Substitutions in a minibinder against a bacterial zinc ribbon protein

A tyrosine next to the C-terminus of the target, a bacterial zinc ribbon domain-containing protein, lies where a helix and a strand of an 85-residue minibinder meet its surface. All structures and binding outcomes described here come from prediction, and none has been measured.

Target sequence: MGMSYEAICNDCGAKFTANEGGGFVFHLLHCDRCGAERAISFKEIGEPHLRYIKGLGVPYSGMTAEHDRHIQETYPGDPMDRDEYEAAVEQLCGQCECGGAYRFNAPPRCPECRSANLRKDPAARRICYD

Starting binder sequence: MKRRFLIYKVPPEDIFPIIKKIQKMSPEEVEEYLEKKADGGLEIVAPLTESEQEKFLKELSRHLKGGGAFVIIMDVPPDEEEEDQ

The two are predicted to dock like this:
Amino acid sequence: MGMSYEAICNDCGAKFTANEGGGFVFHLLHCDRCGAERAISFKEIGEPHLRYIKGLGVPYSGMTAEHDRHIQETYPGDPMDRDEYEAAVEQLCGQCECGGAYRFNAPPRCPECRSANLRKDPAARRICYD
Amino acid sequence: MKRRFLIYKVPPEDIFPIIKKIQKMSPEEVEEYLEKKADGGLEIVAPLTESEQEKFLKELSRHLKGGGAFVIIMDVPPDEEEEDQ
Repeated sequence: MGMSYEAICNDCGAKFTANEGGGFVFHLLHCDRCGAERAISFKEIGEPHLRYIKGLGVPYSGMTAEHDRHIQETYPGDPMDRDEYEAAVEQLCGQCECGGAYRFNAPPRCPECRSANLRKDPAARRICYD
Repeated sequence: MKRRFLIYKVPPEDIFPIIKKIQKMSPEEVEEYLEKKADGGLEIVAPLTESEQEKFLKELSRHLKGGGAFVIIMDVPPDEEEEDQ
């Protein structure tokens, strides 16, 4: 479950749309330097995602339960814990054009001044996605 | 407080492309765009607390079989005028 919202930079006053969190079939990461968004699909991740699902021991979600159970029963590779999985995904995202790295825990940043000191516009509506 | 939920079901592979496209749209353009993409939408108005809203959204996400969704959440102005007196 992800969210799209209108952000206001507390340092320079710029207004922009920020996205946080992935959807049903992808993760969303941010560059730790400039805040650029990188979506990476589970299909693009490939084997590390299979290894992560195997390591959960339960379905990832009710929607994917049959698929996840099949992986957990039949996939021959070694499971991967969350920290190991996230590191693999961050590596697959590659280097940002600005020279930073995409991280799961990096915040959105102002596109004008790169500040992470943001507030949500309280008058703007919220958009959730999965 | 009442909240209005606009729910648009789209293919899950379209979620991120649509996010990138709507990033540059006004709120009105976003609603029009999603209406066309989903071939209509569902509107729900309910007096949910923040906790109830989170539960509602999680349950909605679990019941969206075979697809993704966008949910636009907005506050409905206080209903002081529903009596018109």

That tyrosine, Tyr129, touches binder Ile15 and Ile19 in helix 1 and Phe70 in strand 3. Strand 3 pairs through its backbone with target Arg126, Cys128 and Asp130, while helix 1 also covers target Val25, Phe26 and Leu28. Each variant is compared with the parent sequence, meaning the best design so far, and all substitutions are in the binder.

The variant carrying I15Y and M74E ranks far worse. In the parent, binder Ile15 rests against target Phe26 and Tyr129, and binder Met74 lies along target Arg125. The variant cannot be placed reliably, so crowding by the larger ring at position 15 is only a possible cause.

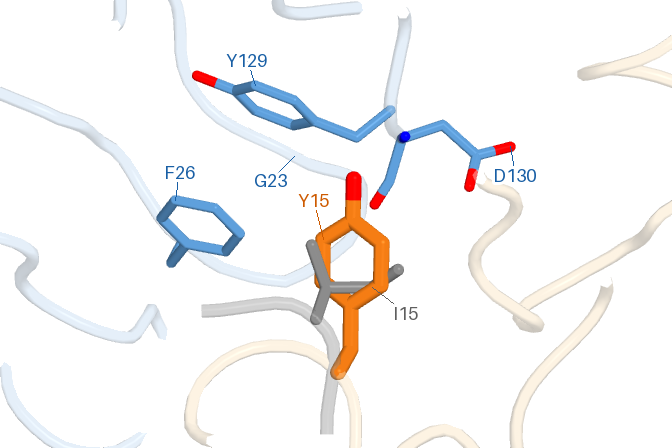
I15Y laid onto the parent pose near target Phe26, Tyr129 and Asp130, with the old side chain gray, the new one orange and target residues blue. Here and below, any dashes link polar atoms that lie close in one sampled model; the text counts only contacts that most of the models share.

With F16V, E31D and I73D, the ranking is essentially unchanged, and the parent is retained. Binder Val16 still meets target Phe26 and Ala39 but no longer reaches Leu28. Binder Asp31 preserves a salt bridge to target Arg125, and Asp73 adds one to target Arg126 while keeping its backbone hydrogen bond. That gain may offset losses, including the salt bridge from binder Lys20 to target Glu37.

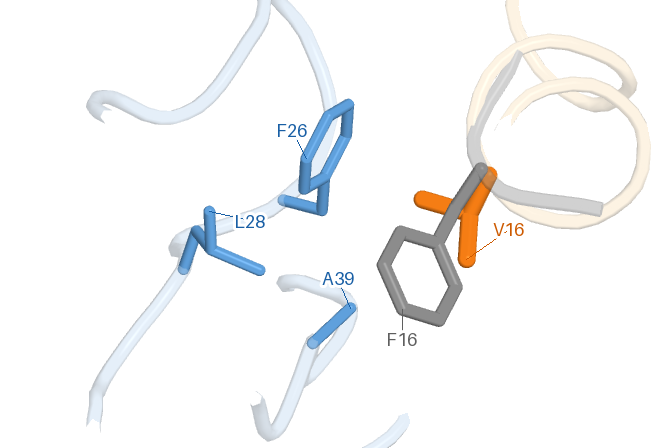
F16V beside target Phe26, Leu28 and Ala39.

E28I, F70N and I73R together come out behind in the prediction, with no dependable binding geometry. Asparagine removes the ring that covered target Ile127 and Tyr129, and arginine would bring positive charge near target Arg126. Either seems a likelier cause than the change at binder Glu28, which had no stable target contact.

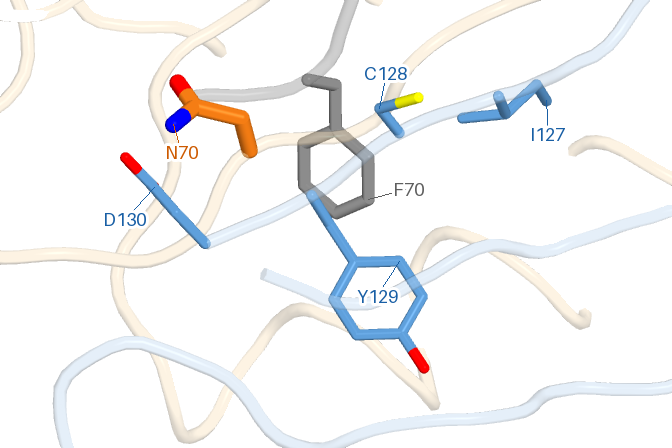
F70N laid onto the parent pose near target Ile127 and Tyr129.

Combining F16G, K20P and F70L makes the modelled interaction far weaker and leaves the binder's placement uncertain. The substitutions remove two aromatic rings from the interface, along with the lysine that paired with target Glu37. Glycine and proline may also destabilize helix 1.

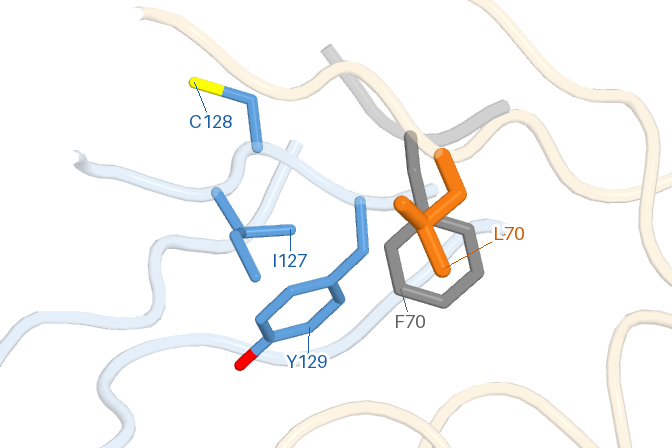
F70L beside target Ile127, Cys128 and Tyr129.

A variant with R3H, I15F and G68A ranks far worse. Replacing binder Arg3 should ease repulsion from target Arg126, yet no reliable complex emerges. An aromatic residue at binder position 15 again accompanies a large loss, although alanine could also strain the loop near target Asp130.

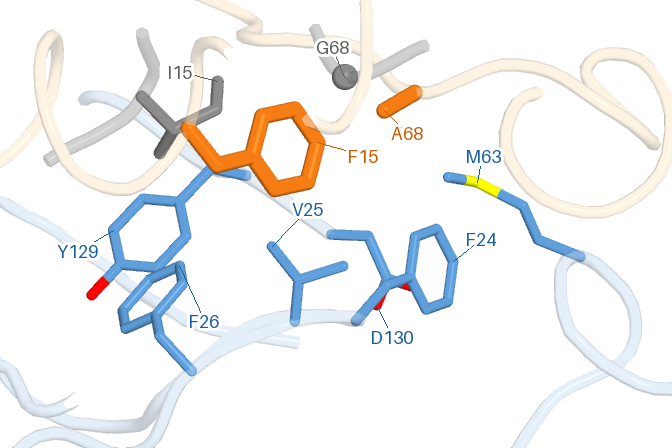
I15F and G68A with target Phe24, Phe26, Tyr129 and Asp130.

A variant with I15M, G66A and E83M ranks far better and becomes the parent sequence. Binder Met15 keeps the contacts with target Phe26 and Tyr129 and extends to Asp130. Binder Phe16 now also meets target Asn19 and Tyr129, and a backbone hydrogen bond links binder Ile22 to target Arg125. Binder Ala66 only grazes target Phe24, and Met83 makes no lasting contact. The flexible, unbranched side chain at position 15 is thus the likeliest contributor, though its effect is not isolated.

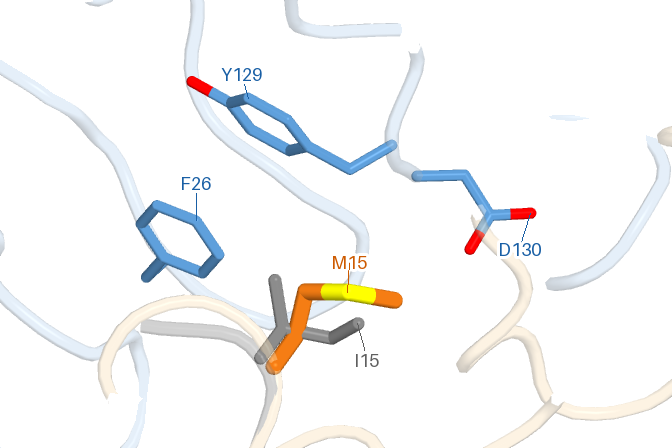
I15M beside target Phe26, Tyr129 and Asp130.

The modelled interaction gets far weaker with I19L, V30I and D75M. Binder Ile19 touched target Ile127 and Tyr129, whereas leucine keeps only Tyr129, and binder Phe16 loses its newly gained contacts. Binder Ile30 sits more closely against target Arg125, and Met75 loses a faint contact with target Pro122. Leucine's different branching may disturb the seating of helix 1.

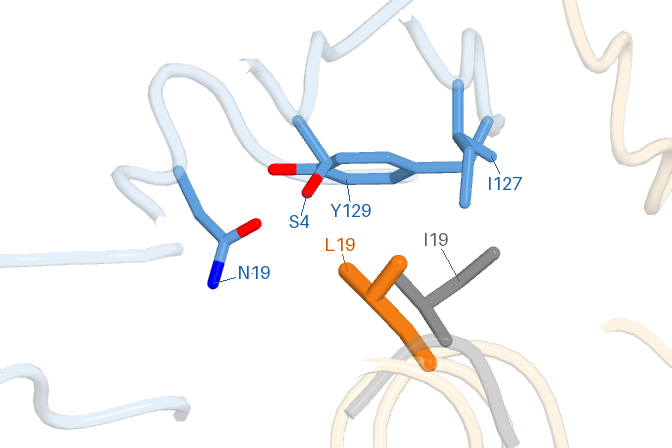
I19L with target Ser4, Asn19, Ile127 and Tyr129.

I19V with P27E comes out ahead in the prediction, and both are carried into the new parent sequence. The smaller valine holds both target Ile127 and Tyr129, while Glu27 in binder helix 2 turns a glancing contact with target Arg125 into a salt bridge. Binder Gln23 leaves target Asn19 for Ser4 and Ile127, and binder Lys20 loses its salt bridge. Either substitution could account for the gain.

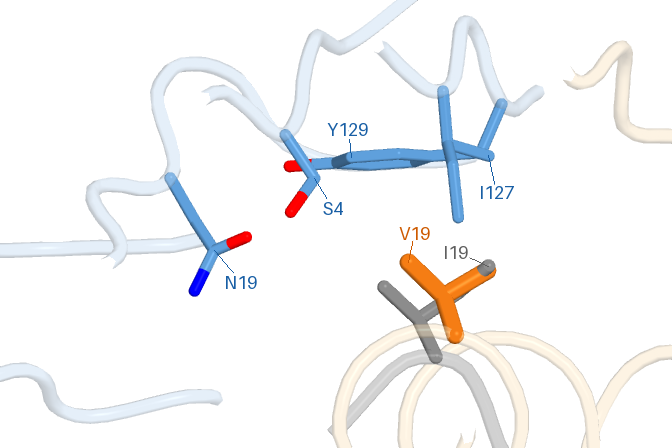
I19V with target Ser4, Asn19, Ile127 and Tyr129.

Introducing G67L and I73V weakens the modelled interaction. Binder Ile73 lay against target Arg126 and paired with its backbone, but the pose shifts and Val73 pairs with target Cys128 instead. Binder Leu67 loses the glycine's light contacts with target Phe24 and Asp130. The altered strand pairing may be the cost.

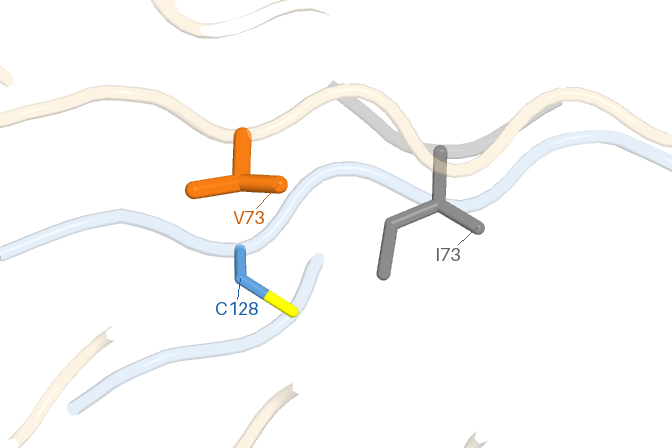
I73V near target Cys128, with the parent laid onto the new pose.

The S61A and G67Q variant ranks worse. Position 61 in binder helix 3 trades a marginal contact with target Asp130 for one with Met1, and Gln67 has no stable partner. Binder Gly68 loses its backbone hydrogen bond to target Asp130, and binder Met15 and Glu27 release target Phe26 and Arg125, respectively. Together with G67L, this suggests that the loop benefits from glycine.

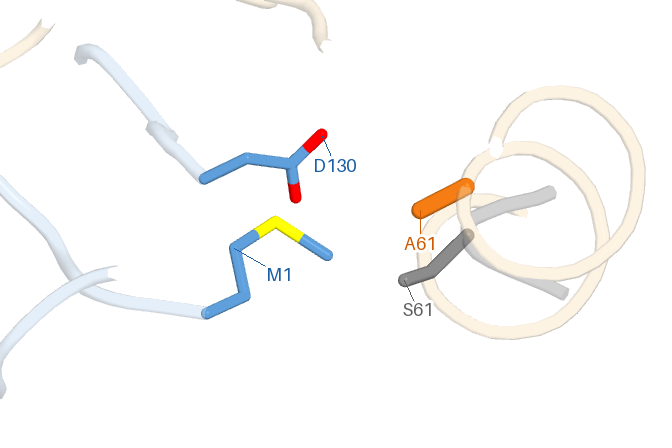
S61A with target Met1 and Asp130.

D39E and A66K come out about level with the parent and are not adopted. Neither new loop residue engages the target consistently, whereas binder Ala66 brushed target Phe24 and Met63. The salt bridge from binder Glu27 to target Arg125 disappears without evident cost, so it may be dispensable.

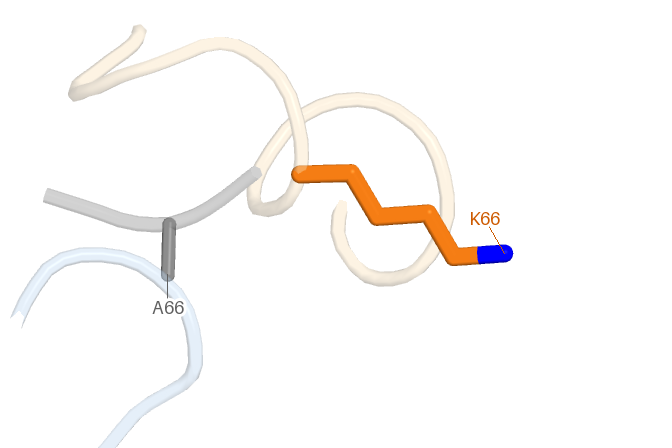
A66K, with the parent laid onto the new pose and no target residue close enough to draw.

P12V and D75Y put the design far behind in the prediction. Pro12 in binder helix 1 sat against target Val25, which valine only skims, and binder Tyr75 finds no regular contact. The pose shifts, bringing binder Leu57 and Leu60 onto target Met63 and taking binder Val19 off target Tyr129. Proline may help to position the helix.

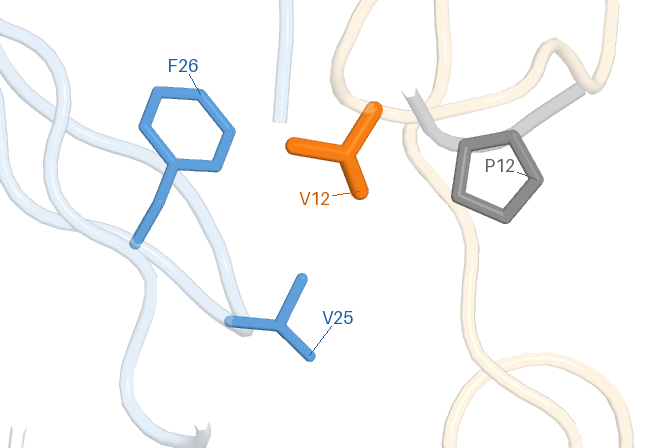
P12V near target Val25 and Phe26, with the parent laid onto the new pose.

With I22M, L57I and M74D, the ranking is far worse. Binder Met22 loses the backbone hydrogen bond to target Arg125 and most of the contact with Ile127, while binder Ile57 retains target Cys128 and adds Met1. Despite its complementary charge, binder Asp74 scarcely reaches target Arg125. As with M74E, the arginine's long stem may be better served by methionine than by an acid.

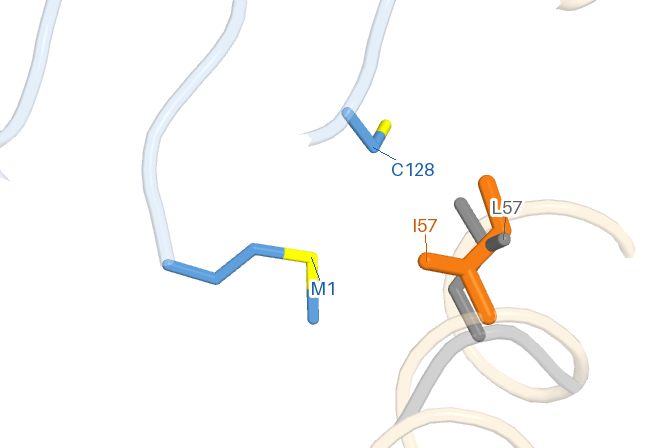
L57I beside target Met1 and Cys128.

I22M, this time with K58E and K65T, gives a far weaker modelled interaction. Here binder Met22 keeps the isoleucine's contacts, position 58 stays off the interface, and Thr65 only grazes target Phe24 and Met63. Binder Met15 loses target Phe26, but the contacts do not readily explain so large a drop.

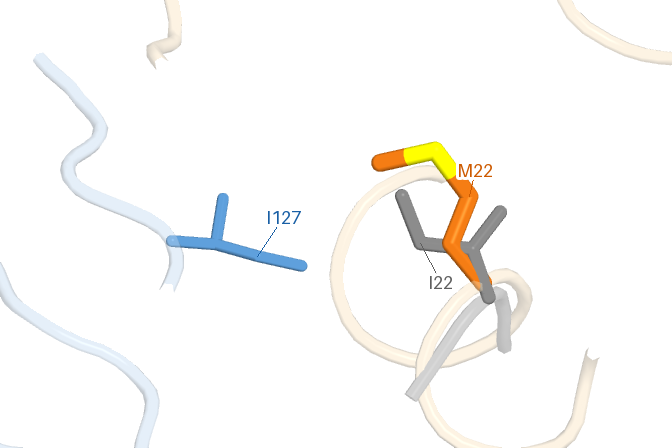
I22M beside target Ile127.

G68N paired with F70V ranks worse. Binder Asn68 keeps the backbone hydrogen bond to target Asp130, but binder Val70 loses target Tyr129 and hardly reaches Ile127. Valine is probably too small to cover the surface that the phenyl ring occupied.

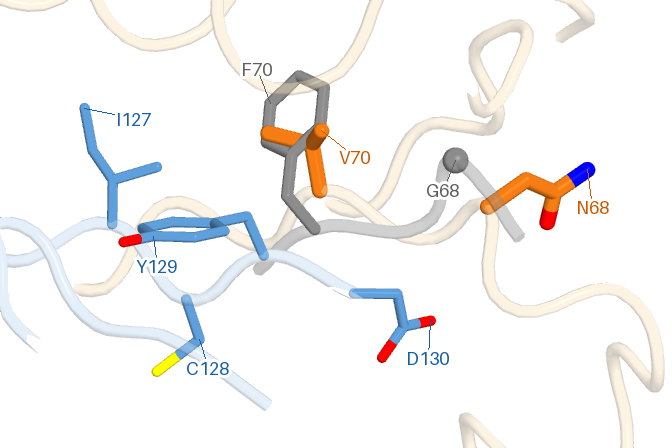
F70V and G68N with target Ile127, Cys128, Tyr129 and Asp130.

The combination of A38K, A66K and D75P falls far behind in the prediction and yields no trustworthy pose. Binder Ala38 had no stable target contact, and A66K was tolerated earlier. Proline at position 75, near target Pro122, may distort binder strand 3, although an effect of Lys38 on the fold cannot be excluded.

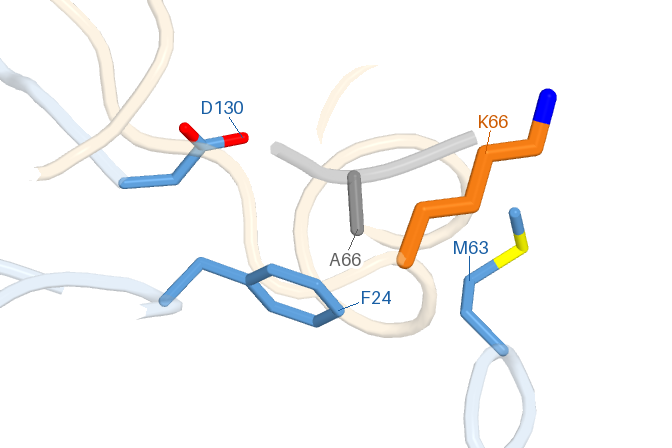
A66K laid onto the parent pose near target Phe24, Met63 and Asp130.

P12S and E27D make the modelled interaction far weaker. Binder Asp27 still forms the salt bridge with target Arg125, whereas Ser12 gives up the contact with target Val25. Hydrogen bonds from binder Gln23 to target Ser4 and from binder Gly68 to target Asp130 also disappear. Loss of the proline is the more plausible cause.

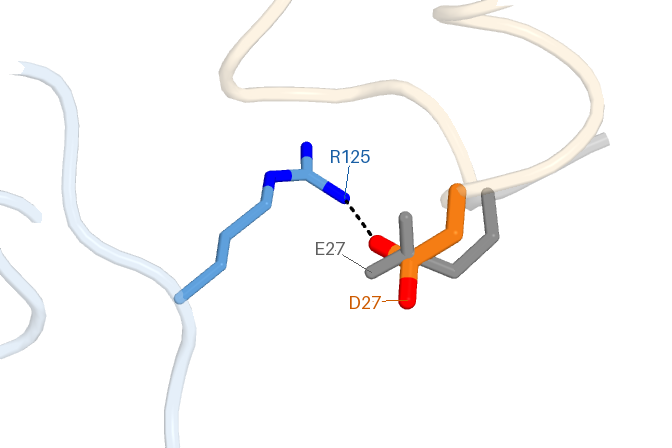
E27D beside target Arg125.

The best design overall carries I15M, I19V, P27E, G66A and E83M. It ranks far better than the starting binder, and its interface is predicted with confidence.

Final binder sequence: MKRRFLIYKVPPEDMFPIVKKIQKMSEEEVEEYLEKKADGGLEIVAPLTESEQEKFLKELSRHLKAGGAFVIIMDVPPDEEEMDQ

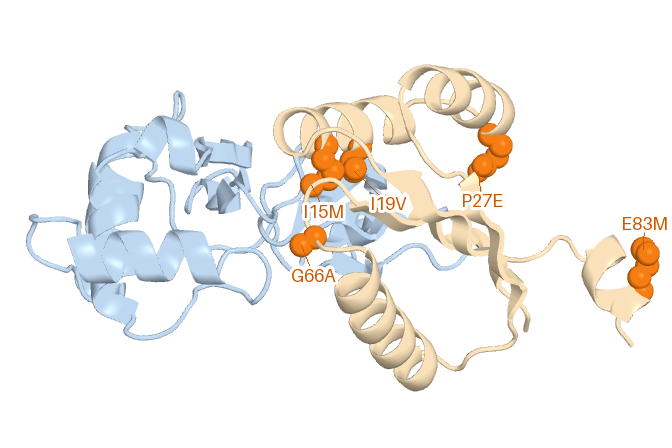
The final complex, with the target pale blue, the binder pale orange and side chains that differ from the start as orange spheres.

The predictions favor a binder that pairs a strand with the target's C-terminal segment, through the backbone at binder positions 69, 71 and 73, and covers target Phe26, Ile127 and Tyr129 with nonpolar side chains. Because substitutions always come in groups, the preferences at single positions are inferences. On binder helix 1, these are proline at 12, flexible methionine at 15, a hydrophobic residue at 16, compact valine at 19 and isoleucine at 22, with Gln23 hydrogen bonding to target Ser4. On binder strand 3, they are phenylalanine at 70 and methionine at 74. Binder Glu27 and Glu50 complement target Arg125 and Arg126, although added salt bridges do not reliably improve the ranking. The predictions disfavor aromatic rings at binder position 15, leucine at 19, methionine at 22, smaller residues at 70, acids at 74, and replacement of Pro12, Gly67, Gly68 or Asp75.